Mutating a minibinder against HybF

The target was the hydrogenase nickel incorporation protein HybF from unclassified Actinomycetota.

Target sequence: MHEIGITQGIIDRAREAAVQNGAERITEVHIVITPVADFTEDALQMFFTMLTEDDDLFRGAVLHADHRPVAATCQECGDEFSVEAPGPTCPKCGSFNVRLDPEAPMVQLTDVIIDEG

Starting binder sequence: NKKKKIKAKIYKIILFILNQILDLLDNKKFSKKQKKKISEIFMYFFKIMRKNMKDSDEYKKLKKLIKIVAQKLEQQ

A model of the two together, with the target as the first chain:
């Protein structure tokens, strides 16, 4: 369950941002998820619920996920293409030997919407 | 309520079975496919217990167990 640690990291970063801005509540947490992730949005949503349901700062908070593509290079034929889903194959040669952009994150916190009270 | 007490007994049995899976993780290494299936089992019962037993000791125990299982699966 690699997802639980990733989700906890998002929660920790959202908390830091909210506290630095004097927030009493977080109403929305916005993330990007990419095909580098080998897990689903449903898993992140489930762990977000599990980890925040007893936390007053996050009461009623909604996790919003934006799915973004990642640049990729076929390691067999060198073709460059965009990947929108996990488990890509090269569209030119069919190889499974595909390298995703090493700078692409699995998940990234993009915005925290707060309520100051 | 007798229906809530009967459900609690059933979920205590389910927690016992899930703890046996945890003990297996301490004694055996599992394949990536097996680890995925173990994860699905725990998440299935998370959904059910949250829906039906959210304020129960059994649900609180399951959440703690999920955190422990997640750590052990990562360490394998």
């Amino acid at each position: 369950m690699h997802e639980i640690g990733i989700t906890q990291g998002i929660i920790d970063r959202a908390r830091e941002a909210a506290v630095q801005n004097g927030a009493e509540r977080i109403t929305e947490v916005h993330i990007v998820i990419t095909p580098v992730a080998d897990f689903t949005e449903d898993a992140l949503q489930m762990f977000f619920t599990m980890l925040t349901e007893d936390d007053d700062l996050f009461r009623g908070a909604v996790l919003h996920a934006d799915h973004r593509p990642v640049a990729a290079t076929c390691q067999e034929c060198g073709d460059e293409f965009s990947v929108e889903a996990p488990g890509p194959t090269c569209p030119k040669c069919g190889s499974f030997n595909v390298r995703l952009d090493p700078e692409a994150p699995m998940v990234q916190l993009t915005d925290v919407i707060i309520d100051e009270g | 309520n007798k229906k809530k007490k009967i459900k609690a007994k059933i979920y205590k049995i389910i927690l016992f079975i899930l703890n046996q899976i945890l003990d297996l993780l301490d004694n055996k290494k599992f394949s990536k496919k097996q680890k995925k299936k173990i994860s699905e089992i725990f998440m299935y019962f998370f959904k059910i217990m949250r829906k039906n037993m959210k304020d129960s000791d059994e649900y609180k125990k399951l959440k703690k167990l999920i955190k422990i299982v997640a750590q052990k699966l990562e360490q394998q």

All structures and binding outcomes here were computed, not measured.

(1) The variant p.Phe42Ile/p.Glu74Arg was predicted to bind far worse than the reference, meaning the best design so far, which here was the starting binder. On binder helix 2, Phe42 had packed against target Met1. On helix 3, Glu74 had rested against target His2 and hydrogen-bonded to its backbone. Isoleucine has less reach than phenylalanine, and arginine cannot accept a hydrogen bond as a carboxylate does, so either mutation could have loosened the hold on the target's N-terminus. The variant could not be placed reliably and was dropped.

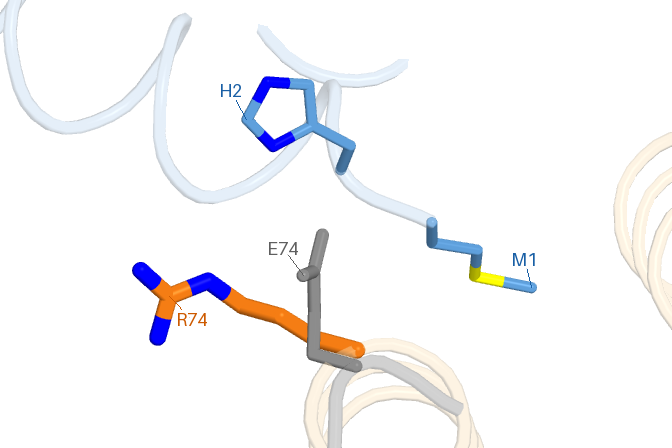
Binder p.Glu74Arg overlaid on the reference pose near target Met1 and His2, with the old side chain gray, the new one orange and target residues blue. Each close-up shows one of several predicted models, with close polar atoms joined by dashes; only those that persist from model to model count as bonds in the text.

(2) With p.Phe42Trp/p.Lys63Val came a large predicted loss, and the reference stayed. Lys63, on binder helix 3, had done two jobs: it packed against target Met50 and formed salt bridges with the target's loop residues Glu53 and Asp54. Valine is short and uncharged, so it cannot make those bridges. Tryptophan may also have crowded target Met1, but no dependable model of the complex emerged to show that.

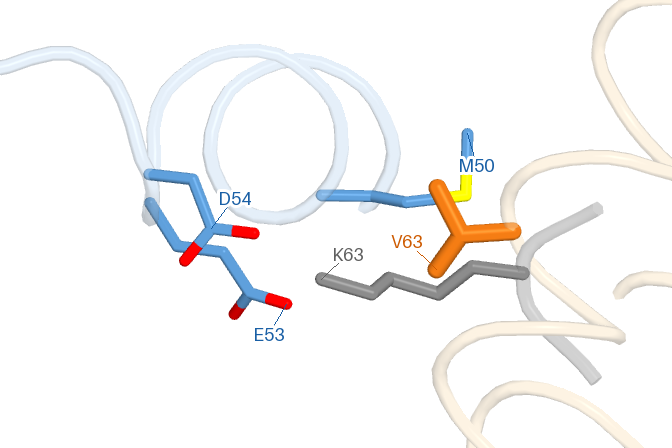
Binder p.Lys63Val with target Met50, Glu53 and Asp54.

(3) The pair p.Lys47Arg/p.Lys63Ala scored far below the reference and was discarded, its binding mode unresolved. Binder Lys47, on helix 2, had lain against target Met46, and arginine preserves both a long chain and a positive charge. Alanine at binder position 63 removed the charge facing target Glu53 and Asp54, along with most of the chain covering Met50. That looked the likelier cause, although it was not tested alone.

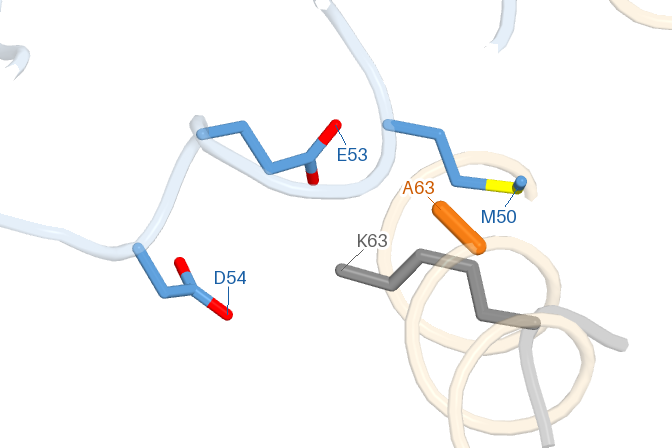
Binder p.Lys63Ala beside target Met50, Glu53 and Asp54.

(4) Combining p.Phe46Asp/p.Ile66Lys was predicted to destabilize the complex severely. From helix 2, binder Phe46 had covered target Met46 and Met50, while from helix 3, Ile66 had touched target Met1 and Met50. Both mutations put charges where nonpolar side chains had met methionines. Burying a charge without a partner costs favorable interactions with water, which plausibly explains why no convincing arrangement was found. Neither mutation was kept.

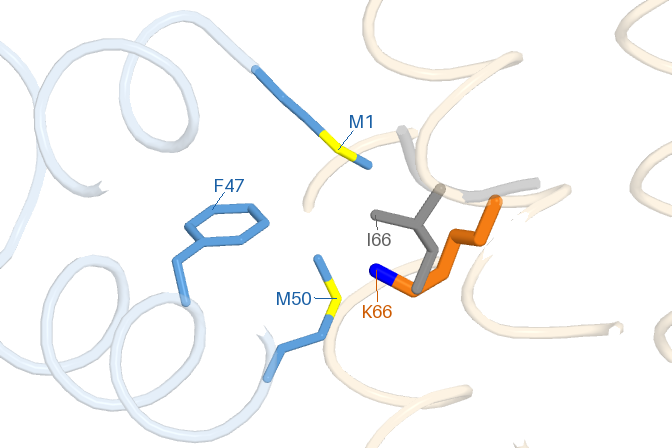
Binder p.Ile66Lys superimposed on the reference pose, with target Met1, Phe47 and Met50.

(5) For p.Arg50Asn/p.Leu73Trp, predicted binding was much worse, leaving the reference in place. Arg50, on binder helix 2, had packed on target Thr49 and paired with target Glu53, a salt bridge that short, neutral asparagine cannot form. Leu73, on helix 3, had only grazed target Met1. A tryptophan there might add contact or cause a clash, and the modelled complex was too uncertain to tell which.

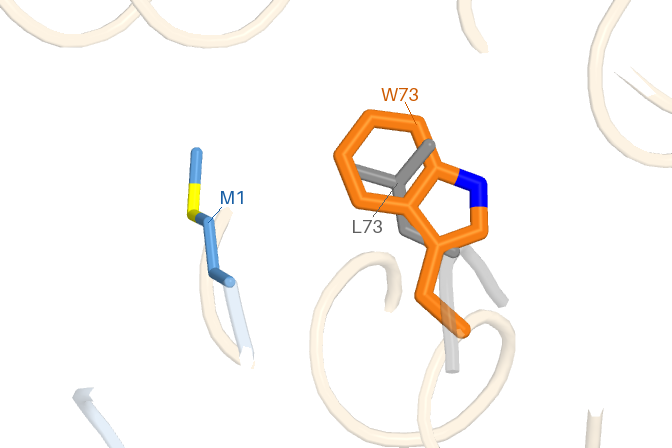
Binder p.Leu73Trp laid onto the reference pose next to target Met1.

(6) The variant p.Phe46Leu/p.Lys67Asn also scored far below the reference and was set aside without a trustworthy pose. Leucine kept binder position 46 hydrophobic, but offered less surface than the ring that had spanned target Met46 and Met50. On binder helix 3, Lys67 had packed against target Met50, presumably through its hydrocarbon stem, most of which asparagine lacks. Both mutations may therefore have thinned the cover over the same methionine.

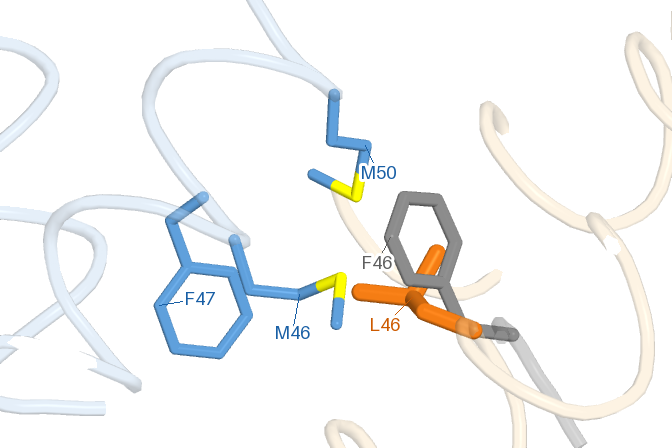
Binder p.Phe46Leu with target Met46, Phe47 and Met50.

(7) Introducing p.Ser39Pro/p.Lys67Asp gave a steep predicted loss, so the reference was retained. Binder Ser39 had touched target Met1 from within helix 2, where proline would remove a backbone hydrogen-bond donor and could bend the helix. Aspartate at binder position 67 put a short acidic group where lysine had packed on target Met50, on a face already carrying acidic residues. These remained chemical inferences, since the new contacts could not be established.

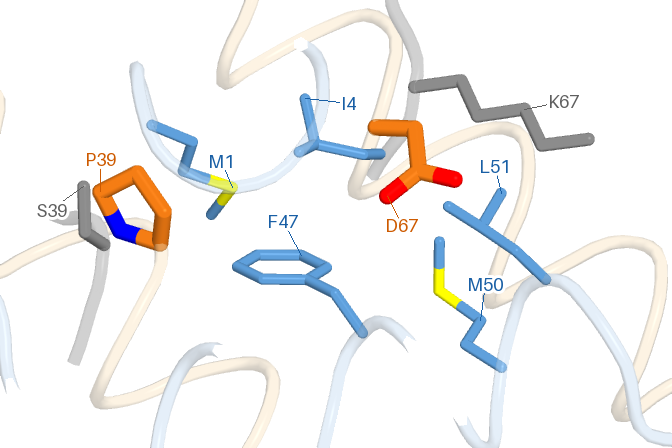
Binder p.Lys67Asp and p.Ser39Pro overlaid on the reference pose, with target Met1, Ile4, Phe47, Met50 and Leu51.

(8) The mutations p.Ser39Thr/p.Ala70Arg were predicted to bind far worse and were not carried forward. Ala70, on binder helix 3, had sat against target Met1 and Ile4. Contact through a lone methyl group suggests a close approach, with little room for a long, charged arginine. Threonine was a milder change from binder Ser39, though its branch could have disturbed the contact with target Met1. The variant had no well-defined position on the target.

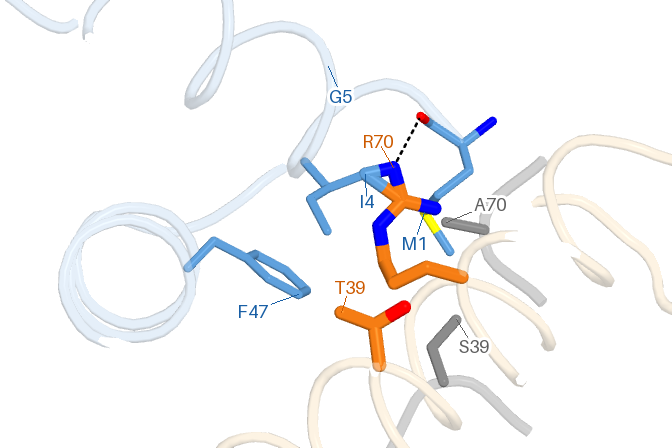
Binder p.Ala70Arg and p.Ser39Thr with target Met1, Ile4, Gly5 and Phe47.

(9) Next, p.Phe46Tyr/p.Glu74Ile was predicted to destabilize the complex greatly, and it was rejected with its placement in doubt. Tyrosine preserved the binder's ring at position 46 but added a hydroxyl near target Met46 and Met50, which are poor hydrogen-bond partners. Isoleucine at binder position 74, like arginine earlier, could not replace glutamate's bond to the backbone of target His2. The loss could not be assigned to one mutation.

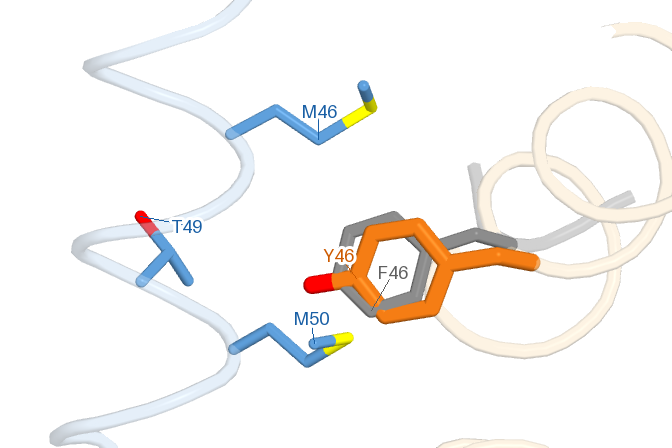
Binder p.Phe46Tyr near target Met46, Thr49 and Met50.

(10) A large predicted loss followed p.Met43Lys/p.Ala70Leu, and the reference held. Met43, on binder helix 2, had nestled among target Met1, Met46 and Phe47, a nonpolar setting poorly suited to lysine's charge. Leucine at binder position 70 matched the hydrophobic character of target Met1 and Ile4, but may, like arginine, have been too big. There was no reliable structure to check either explanation against.

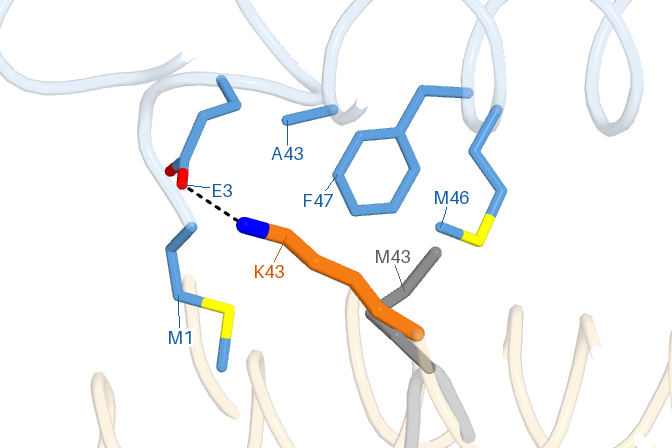
Binder p.Met43Lys with target Met1, Glu3, Ala43, Met46 and Phe47.

(11) The double glutamine variant p.Phe46Gln/p.Lys47Gln scored far below the reference and was abandoned, with no clear binding geometry. Both original binder residues had packed on target Met46, and Phe46 had also reached target Met50. An amide is a poor substitute for a broad nonpolar ring. Aspartate, leucine, tyrosine and glutamine at binder position 46 had now all accompanied predicted losses, suggesting a preference for phenylalanine, though each came with a second mutation.

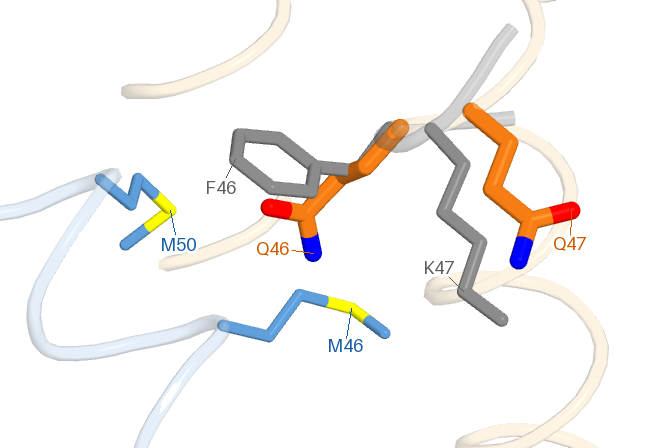
Binder p.Phe46Gln and p.Lys47Gln superimposed on the reference pose, with target Met46 and Met50.

(12) With p.Lys47Ser/p.Lys63Phe, the binder was predicted to bind much worse and could not be docked with any certainty, so the reference was unchanged. Serine shortened the side chain that had met target Met46. Phenylalanine could in principle cover target Met50, but like valine and alanine it offered no charge to target Glu53 and Asp54. Their shared outcome hinted that nonpolar packing alone was not enough at binder position 63.

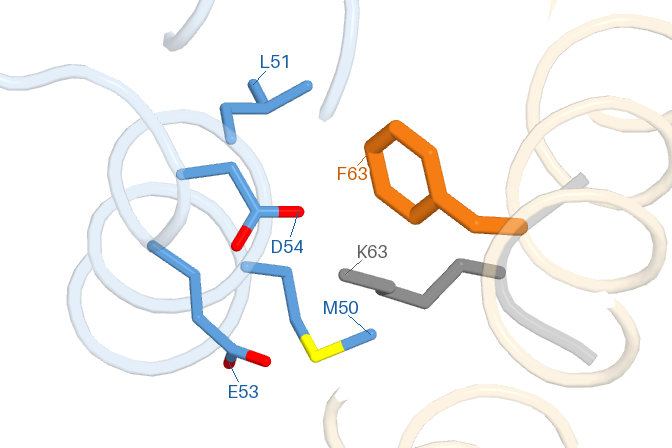
Binder p.Lys63Phe with target Met50, Leu51, Glu53 and Asp54.

(13) The variant p.Lys32Arg/p.Gln71Leu was predicted to bind better and became the reference. Neither original residue had made a consistent contact. Now Arg32, on binder helix 2, formed a salt bridge with the target's loop residue Asp38, and Leu71, on helix 3, packed against target Ile4. Arginine's broad charged group suits a carboxylate, and leucine suits an aliphatic neighbor, so both may have helped.

The surrounding contacts shifted too. Binder Ile38 picked up target Met1, Ser39 hydrogen-bonded to target Glu3, and Met43 gained target Asp42 while losing Phe47. Binder Ile66 lost target Met1, and Lys67 lost target Met50. The apparent lesson was that the interface could be extended from positions that had been idle.

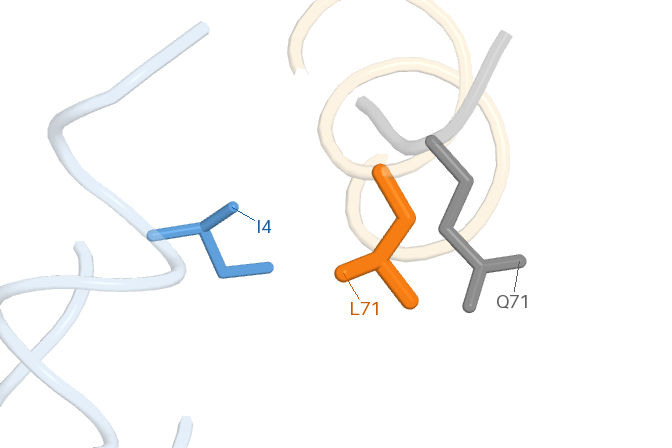
Binder p.Gln71Leu next to target Ile4.

(14) Adding p.Lys12Phe/p.Met43Ile produced a predicted gain, and both mutations were carried forward. Binder Ile43 packed on target Asp42, Ala43 and Met46, just as the methionine had in the reference. Position 12, on binder helix 1, had no lasting target contact before or after. Elsewhere, binder Lys67 regained target Met50, while Ala70 gained packing and a backbone-to-backbone hydrogen bond with target Met1. The less flexible isoleucine may have seated the helices differently, but contacts at the mutated positions did not explain the gain.

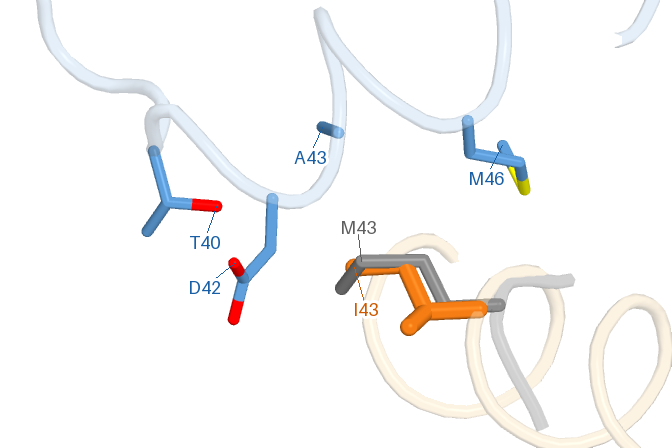
Binder p.Met43Ile with target Thr40, Asp42, Ala43 and Met46.

(15) The pair p.Ile43Glu/p.Tyr59Lys scored far below the updated reference, gave no credible pose and was discarded. Glutamate put a negative charge where binder Ile43 had packed on target Ala43, Met46 and the likewise acidic Asp42. Together with the earlier lysine, this suggested that the site preferred a nonpolar residue. Tyr59, on binder helix 3, had both packed against and hydrogen-bonded to target Glu53. Lysine could offer a complementary charge there, but not the ring's flat surface.

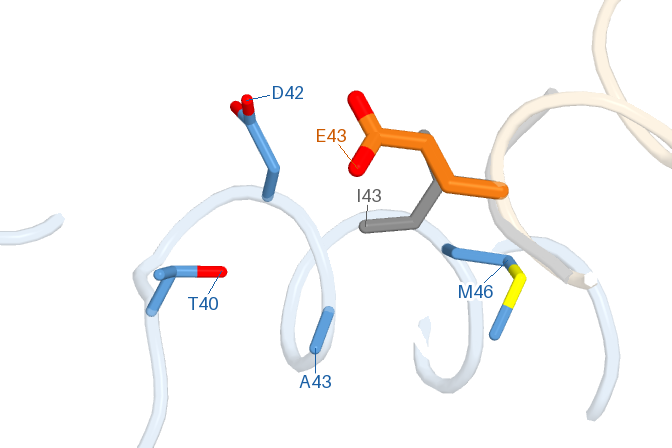
Binder p.Ile43Glu laid onto the reference pose, with target Thr40, Asp42, Ala43 and Met46.

(16) The mutations p.Lys67Ile/p.Val69Ile, both on binder helix 3, were predicted to stabilize the complex and were kept. In the reference, Lys67 had packed on target Ile4, Met50 and Leu51. Isoleucine retained the first two without bringing a charge to this hydrophobic patch. That fitted the earlier asparagine and aspartate variants if what mattered was nonpolar surface. Binder position 69 had no persistent target contact with either residue, though an effect within the binder could not be excluded. Binder Glu74 also gained a hydrogen bond to the backbone of target Gly5.

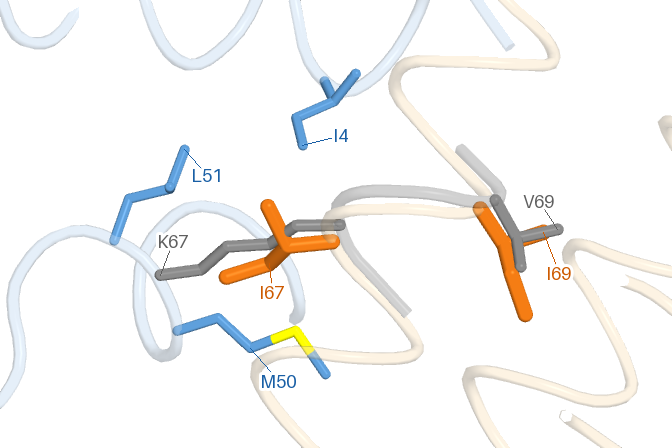
Binder p.Lys67Ile and p.Val69Ile with target Ile4, Met50 and Leu51.

The best design overall was variant 16, carrying p.Lys12Phe/p.Lys32Arg/p.Met43Ile/p.Lys67Ile/p.Val69Ile/p.Gln71Leu. It was predicted to bind far better than the starting binder, with a confidently modelled interface.

Final binder sequence: NKKKKIKAKIYFIILFILNQILDLLDNKKFSRKQKKKISEIFIYFFKIMRKNMKDSDEYKKLKKLIIIIALKLEQQ

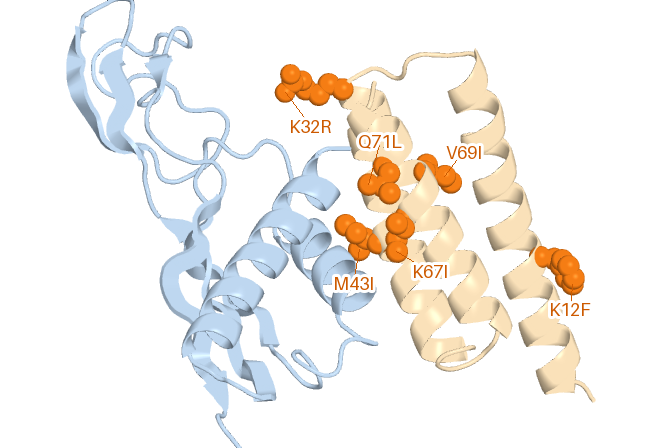
The whole final complex, with the target pale blue, the binder pale orange and side chains that differ from the start as orange spheres.

Against this target, the predictions favored nonpolar cover over the exposed methionines and Ile4. Binder Phe42, Ile43 and Phe46 surrounded target Met46, while Phe46, Ile66 and Ile67 covered target Met50, and Ile67 and Leu71 met target Ile4. Target Met1 was held by binder Ile38, Ser39, Phe42, Leu73 and Glu74, with backbone hydrogen bonds from Ala70 and Leu73. Small side chains appeared to suit binder positions 39 and 70.

Around that core, the predictions favored long, positive side chains facing the target's acidic loops: binder Arg32 for target Asp38, Arg50 for Glu53, and Lys63 for both Glu53 and Asp54. Binder Tyr59 added a hydrogen bond to target Glu53, and Glu74 one to the target's N-terminal backbone.

They disfavored charges at binder positions 43, 46 and 66, short polar residues at 67, bulk at 70, proline at 39, and giving up either phenylalanine or the established salt bridges and hydrogen bonds. Because every variant changed two residues, each of these preferences remained an inference.